# Fitting an antibody Fv to a DUF4287 protein

How can a binder bury oily side chains without stranding the charges and backbone groups beside them? A largely helical site on the DUF4287 domain-containing protein of Larkinella terrae poses this problem. All structures and binding effects here are model predictions, and experiments could show otherwise.

Target: MSFQAYIDNIEKKTGKKPDDFKQLATAKGLLKPGVKAGAIVAWLKEDFDLGHGHAMAIYKVFKDDGLL

Starting Fv: VH: EVQLVQSGAEVKKPGESLKISCKGSGYTFTDASISWVRQMPGKGLEWMGFIIPAFDLTNYAPSFQGQVTISADKSISTAYLQWSSLKASDTAMYYCARGYLIDRFYVMDSWGQGTLVTVSS VL: DIQMTQSPSSLSASVGDRVTITCRASQSIRKELAWYQQKPGKAPKLLIYAASSLESGVPSRFSGSGSGTDFTLTISSLQPEDFATYYCQQYLSLPLTFGQGTKVEIK

Modelled complex:
Amino acid sequence: MSFQAYIDNIEKKTGKKPDDFKQLATAKGLLKPGVKAGAIVAWLKEDFDLGHGHAMAIYKVFKDDGLL
Amino acid sequence: EVQLVQSGAEVKKPGESLKISCKGSGYTFTDASISWVRQMPGKGLEWMGFIIPAFDLTNYAPSFQGQVTISADKSISTAYLQWSSLKASDTAMYYCARGYLIDRFYVMDSWGQGTLVTVSS
Amino acid sequence: DIQMTQSPSSLSASVGDRVTITCRASQSIRKELAWYQQKPGKAPKLLIYAASSLESGVPSRFSGSGSGTDFTLTISSLQPEDFATYYCQQYLSLPLTFGQGTKVEIK
């Protein structure tokens, strides 16, 4: 399964794209330098019922975009 | 049918470089993570870090950050563990292990046979 | 980091005994816990995931229980092939961490 397929499956499950998660994470104060993968994963699992693999895909987007 | 086959045992001197391999078969390599686990002689298991090949994303345990490099080549379904300068304290058994990404995150359900690395002067 | 502490460090038991191994997390890991068996000279083998779910092909004499910080692996009737070292592992957060292991010896 490609990285994009993980992103597509997240949208299928939650109705949300990576940019939507960026906006929601900003509102929660989770997009700051030094925020760890564990905090992002815990939030995504709790609020969106994402498994760790899907949550790590969103974390990668945040990291690659320089938001952490 | 899931198999992780590791490269053979190594005998090295301090200061030498080393790259060991772990080839996955019987599953789609990009559907899982590969962890590396150290076991020093007579000791327990230590998670060193993993790579998620589909994401090209690594994460290291703090004590191994900067000490080793974890990488993968998706085209040949192979993960690697690499040292630029071995120390005698690197003498250990090294396992690779497959972990699911979706439902049982970080559960190591298949393990390689291990690669014994001996570093002595 | 989440530390995992197993007890006992070792135990001796007879074939047919009920064996109990405990694992304690330094903070709640909910049910994100796995148990592994390692025989001498062999790679570890997954026994239990999600604290209590038995991996396919693992004998039913193995069971797991617990949630939060306290977890137990039970072997209901010890067999000669169960002589091994057992490790718990938390997978709630990175870094993944193992307990120090429990060696089960047959009297």

Numbering is sequential along each chain. Binder residues are marked VH or VL, and unmarked residues belong to the target. Initially, VH Phe55 lies against Phe3, Tyr6, Met56, Ala57 and Lys60, while VL Glu32 forms a salt bridge with Lys45.

Variant 1. VH Ser33Glu and VH Gly99Ile replace residues in CDR-H1 and CDR-H3 that make no steady target contact. This variant is predicted to perform better than the start, and both edits are kept. VH Glu33 only grazes His52 and VH Ile99 still has no steady contact, but VL Leu92 now meets Lys45 and VL Leu94 meets His52. The benefit may be indirect, and neither edit can take sole credit.

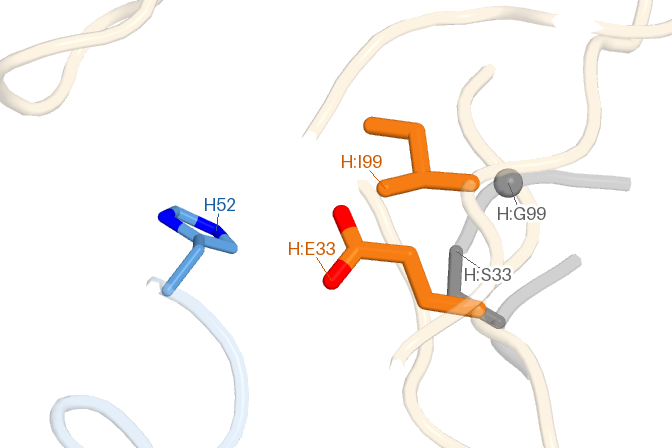
VH Ser33Glu and VH Gly99Ile with target His52; in the close-ups, old side chains are gray, new ones orange and target residues blue. These views use one predicted model apiece and draw its polar contacts as dashes; the discussion ignores those that don't recur across predictions.

Variant 2. VH Tyr106Asp replaces a CDR-H3 ring resting on Gly51 and His52. It is expected to improve binding and is carried forward. The aspartate keeps those contacts, adds a salt bridge to Lys45 and hydrogen-bonds to the His52 backbone, while VH Glu33 gains a hydrogen bond to His52. A compact carboxylate probably suits these polar partners better than a ring.

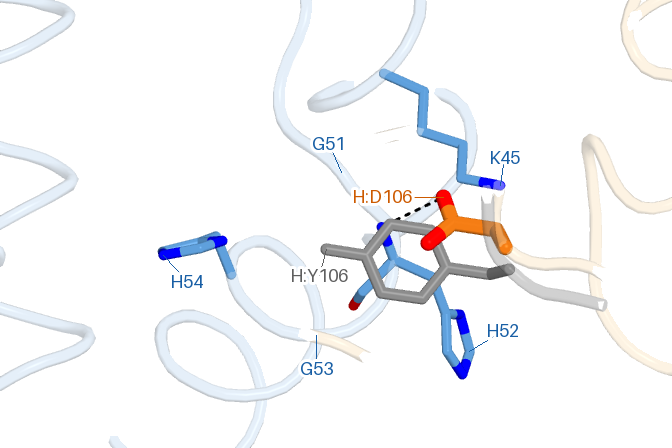
VH Tyr106Asp with target Lys45 and Gly51 through His54.

Variant 3. VH Asp106Trp exchanges that partner of Lys45 and His52 for an indole. Given this edit, the binder will likely bind far worse than the best design so far, so aspartate stays. Tryptophan touches Tyr6, Gly51, His52 and Gly53 but gives up the salt bridge and backbone hydrogen bond. Broader packing apparently cannot repay their loss.

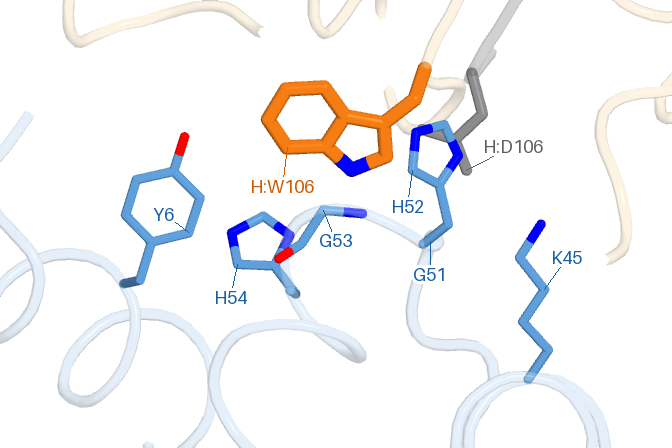
VH Asp106Trp with target Tyr6, Lys45 and Gly51 through His54.

Variant 4. VH Leu57Phe, VH Ile102Leu, VH Asp106Ser and VL Leu92Thr alter, respectively, contacts with Met56 and Tyr59, with Met1, with Lys45 and His52, and with Lys45. The target is predicted to find this a looser partner, and the edits are dropped. VH Ser106 hydrogen-bonds to Lys45 and His52 but has no charge, VH Phe57 leaves Met56, VH Leu102 moves to Tyr6, and VL Thr92 leaves Lys45. The missing salt bridge is one plausible cause among several.

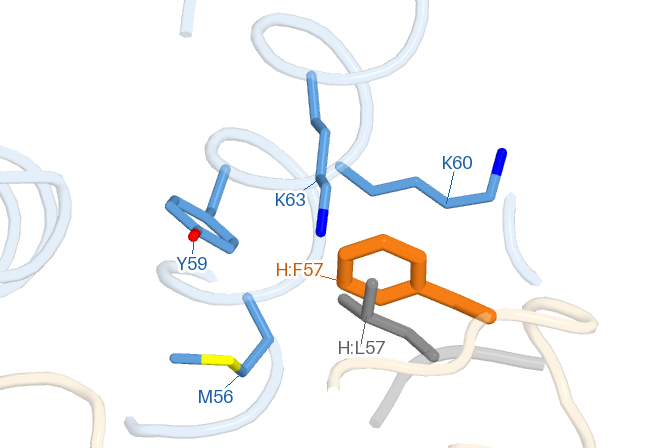
VH Leu57Phe with target Met56, Tyr59, Lys60 and Lys63.

Variant 5. VL Tyr91Ser shrinks a CDR-L3 residue whose backbone hydrogen-bonds to Lys45. The variant is predicted to outperform the best design so far and takes its place. That bond survives, VL Ser93 gains one to the Gly38 backbone, and VH Ile102 reaches Tyr6. Removing the ring may let nearby loops settle closer.

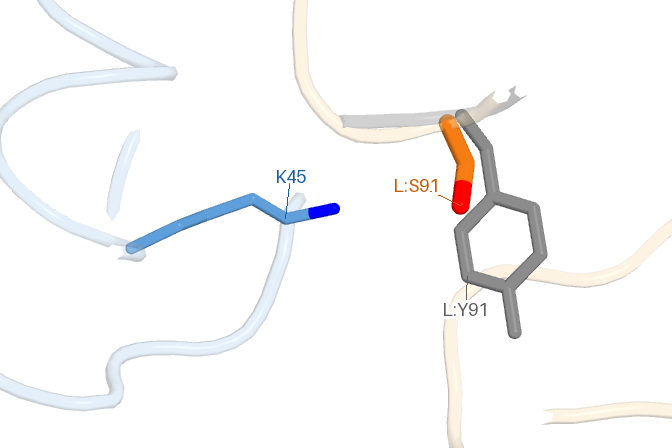
VL Tyr91Ser with target Lys45.

Variant 6. VH Glu33Val and VL Ser93Thr change residues hydrogen-bonded to His52 and Gly38, respectively. With them come VH Leu57Ile, beside Met56 and Tyr59, and VL Leu94Phe, beside Ala37 and Gly38. The set is expected to weaken binding greatly and is discarded. Both hydrogen bonds disappear, although VH Ile57 keeps its packing and VL Phe94 meets Gly38, Val41 and His52. Lost polar pairing or added bulk could be responsible.

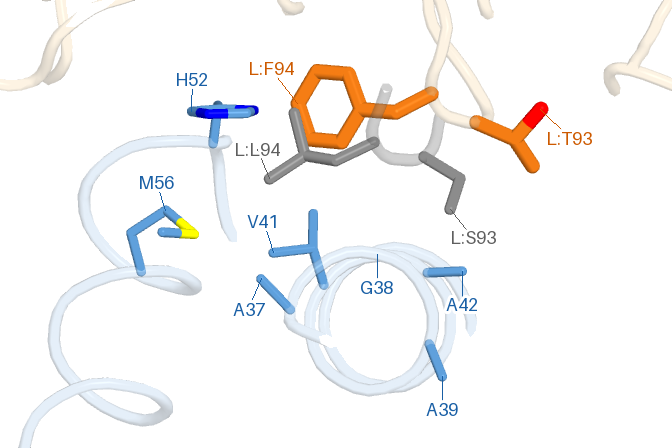
VL Leu94Phe and VL Ser93Thr with target residues including Gly38, Val41 and His52.

Variant 7. VH Glu33Leu replaces the hydrogen-bond partner of His52, and VL Ser91Phe puts a ring where the backbone bonds to Lys45. With these edits, binding will likely be much worse, so neither is kept. VH Leu33 lies on Gly53 without a hydrogen bond, and VL Phe91 retains its backbone bond, while VH Phe55 leaves Met56. The result fits a preference for polarity at VH 33, a small residue at VL 91, or both.

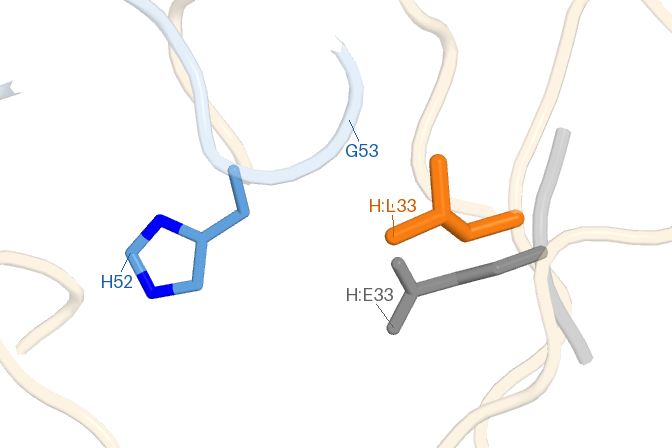
VH Glu33Leu with target His52 and Gly53.

Variant 8. VH Leu57Pro, VH Asp106Thr, VL Ser93Gly and VL Leu94Arg affect, respectively, packing on Met56 and Tyr59, bonds to Lys45 and His52, a bond to Gly38, and packing on Ala37 and Gly38. The target is predicted to find this a far looser partner, and the set is rejected. The complex cannot be modelled reliably, so contacts offer no explanation. Proline may distort CDR-H2, and threonine cannot form a salt bridge, but these are conjectures.

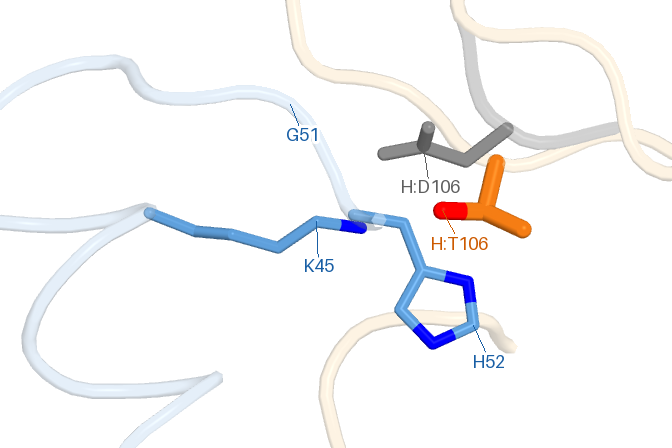
VH Asp106Thr with target Lys45, Gly51 and His52, with the variant laid onto the earlier design's pose.

Variant 9. VL Leu96Trp enlarges a CDR-L3 residue with no steady target contact. It is predicted to perform worse than the best design so far, so leucine stays. The indole reaches His52, but VH Asp106 loses Gly51 and VL Ser93 loses its bond to Gly38. The new contact seems to come at its neighbours' expense.

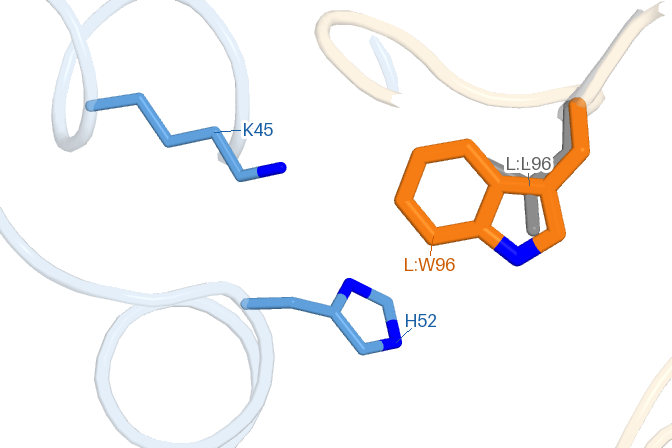
VL Leu96Trp with target Lys45 and His52.

Variant 10. VH Ile102Arg replaces a residue touching Met1 and Tyr6, and VH Asp103Gly one without steady contact. VL Ser91Thr changes the residue backbone-bonded to Lys45, and VL Leu92Phe one lying on Lys45 and Glu46. Together they are expected to improve binding, and all are carried forward. VL Thr91 adds a backbone bond to His52, and VL Phe92 covers Ala42 and Lys45. VH Arg102 has no steady contact, VH Gly103 just brushes Lys13, and VH Glu33 switches its bond to the Gly53 backbone. A better CDR-L3 fit is plausible, though no edit is isolated.

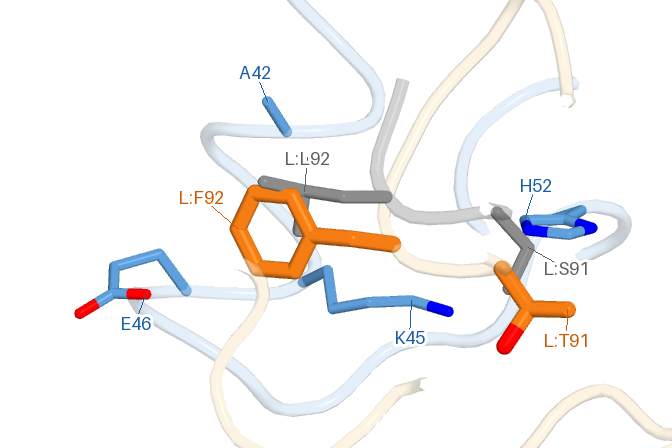
VL Leu92Phe and VL Ser91Thr with target Ala42, Lys45, Glu46 and His52.

Variant 11. VH Asp106Tyr replaces the carboxylate bonded to Lys45 and His52, while VL Leu96Phe enlarges a residue now touching His52. Given this pair, the binder will likely bind far worse, and both are dropped. Both rings touch His52, but VH 106 loses its salt bridge and hydrogen bonds. This agrees with variants 2 and 9, which separately favor aspartate and leucine at these positions.

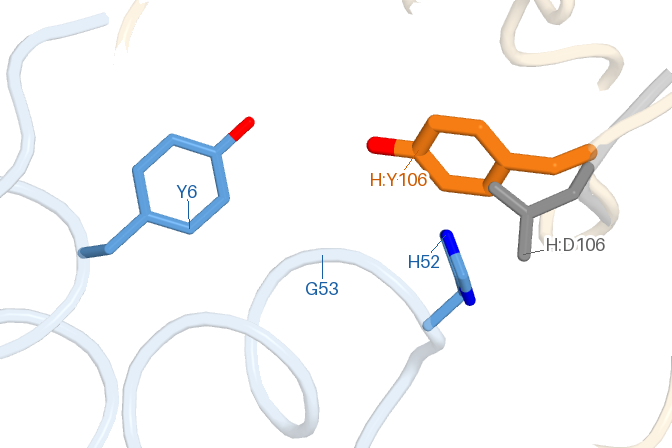
VH Asp106Tyr with target Tyr6, His52 and Gly53, with the old binder laid onto the new pose.

Variant 12. VL Leu94Trp enlarges a side chain now packed against Val41 and Met56. The target is predicted to find this a much looser partner, so leucine is retained. Tryptophan keeps Val41 but trades Met56 for His52, and the salt bridge from VH Arg104 to Asp49 disappears. The indole is probably too bulky and shifts the surrounding interface.

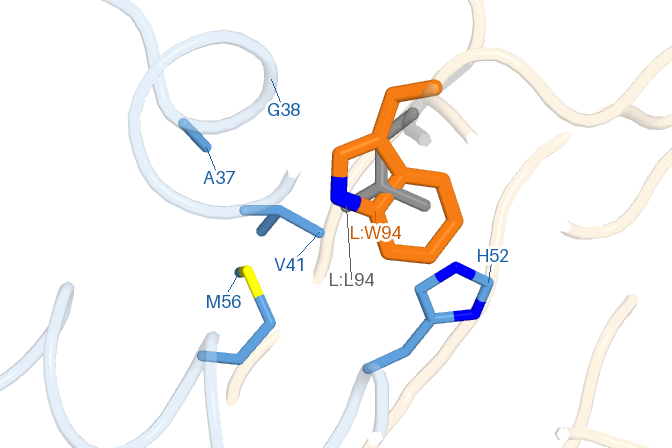
VL Leu94Trp with target Ala37, Gly38, Val41, His52 and Met56.

Variant 13. VH Phe50Tyr adds a hydroxyl to a CDR-H2 ring lying on His52 and Met56. It is predicted to perform on par with the best design so far and is not adopted. Tyrosine keeps the packing and hydrogen-bonds to His52, but VH Asp106 loses a bond to His52 and VH Glu33 its bond to Gly53. Gains and losses may cancel.

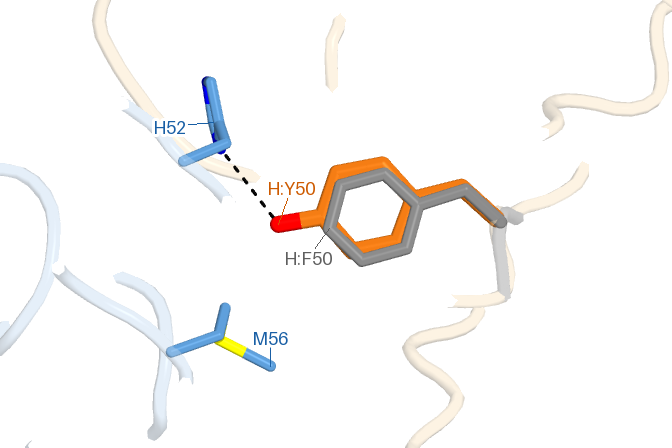
VH Phe50Tyr with target His52 and Met56.

Variant 14. VH Ile52Leu changes a contact with Met56, and VH Asn59Trp a faint one with Ala37 and Met56. VH Arg104Tyr replaces the salt-bridge partner of Asp49, and VL Glu32Arg a residue against Lys45. The combination is expected to weaken binding sharply and is set aside. VH Leu52 and VH Trp59 pack more extensively, but the Asp49 bridge is gone and VL Arg32 brings positive charge near Lys45. Poor charge matching is a likely contributor.

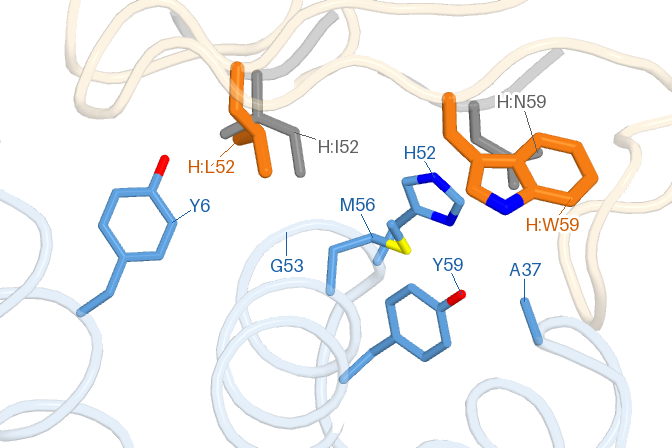
VH Ile52Leu and VH Asn59Trp with target residues including Tyr6, Ala37, Gly53 and Met56.

Variant 15. VH Ala32Ser alters a CDR-H1 residue that scarcely reaches Tyr6. With this edit, the binder will likely bind no differently, so alanine stays. Serine is equally peripheral, and its hydroxyl apparently finds no partner on the target.

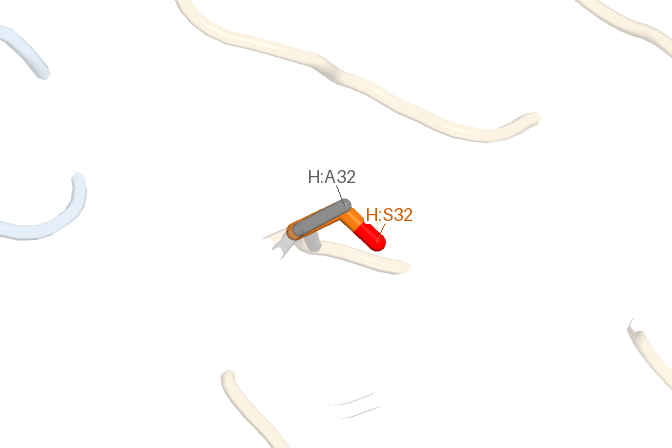
VH Ala32Ser, with no target residue close enough to be drawn.

The best design overall is variant 10, predicted to bind far better than the start, with a confidently modelled interface. It carries VH Ser33Glu, VH Gly99Ile, VH Ile102Arg, VH Asp103Gly, VH Tyr106Asp, VL Tyr91Thr and VL Leu92Phe.

Final Fv: VH: EVQLVQSGAEVKKPGESLKISCKGSGYTFTDAEISWVRQMPGKGLEWMGFIIPAFDLTNYAPSFQGQVTISADKSISTAYLQWSSLKASDTAMYYCARIYLRGRFDVMDSWGQGTLVTVSS VL: DIQMTQSPSSLSASVGDRVTITCRASQSIRKELAWYQQKPGKAPKLLIYAASSLESGVPSRFSGSGSGTDFTLTISSLQPEDFATYYCQQTFSLPLTFGQGTKVEIK

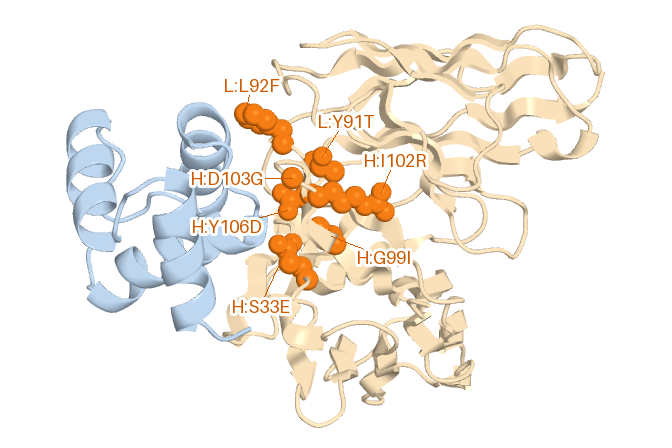
The final complex, with the target pale blue, the binder pale orange and side chains that differ from the start as orange spheres.

For this target, the predictions most clearly favor a compact acid at VH 106, pairing with Lys45 and hydrogen-bonding to His52. They also favor a small residue at VL 91, whose backbone does the bonding. With less direct evidence, they support glutamate at VH 33 near His52 and Gly53, serine at VL 93 for Gly38, and arginines at VH 104 and VL 30 for Asp49 and Glu46.

Around these polar contacts, the favored design packs VH Phe50, VH Ile52, VH Phe55, VH Leu57 and VL Leu94 against Met56, with VH Phe55 also covering Phe3 and Tyr6. VL Phe92 lies over Ala42 and Lys45. The predictions argue against rings at VH 106, side chains bulkier than leucine at VL 94 and VL 96, and, more tentatively, positive charge at VL 32. Extra packing is seldom favored when it costs an existing salt bridge or hydrogen bond.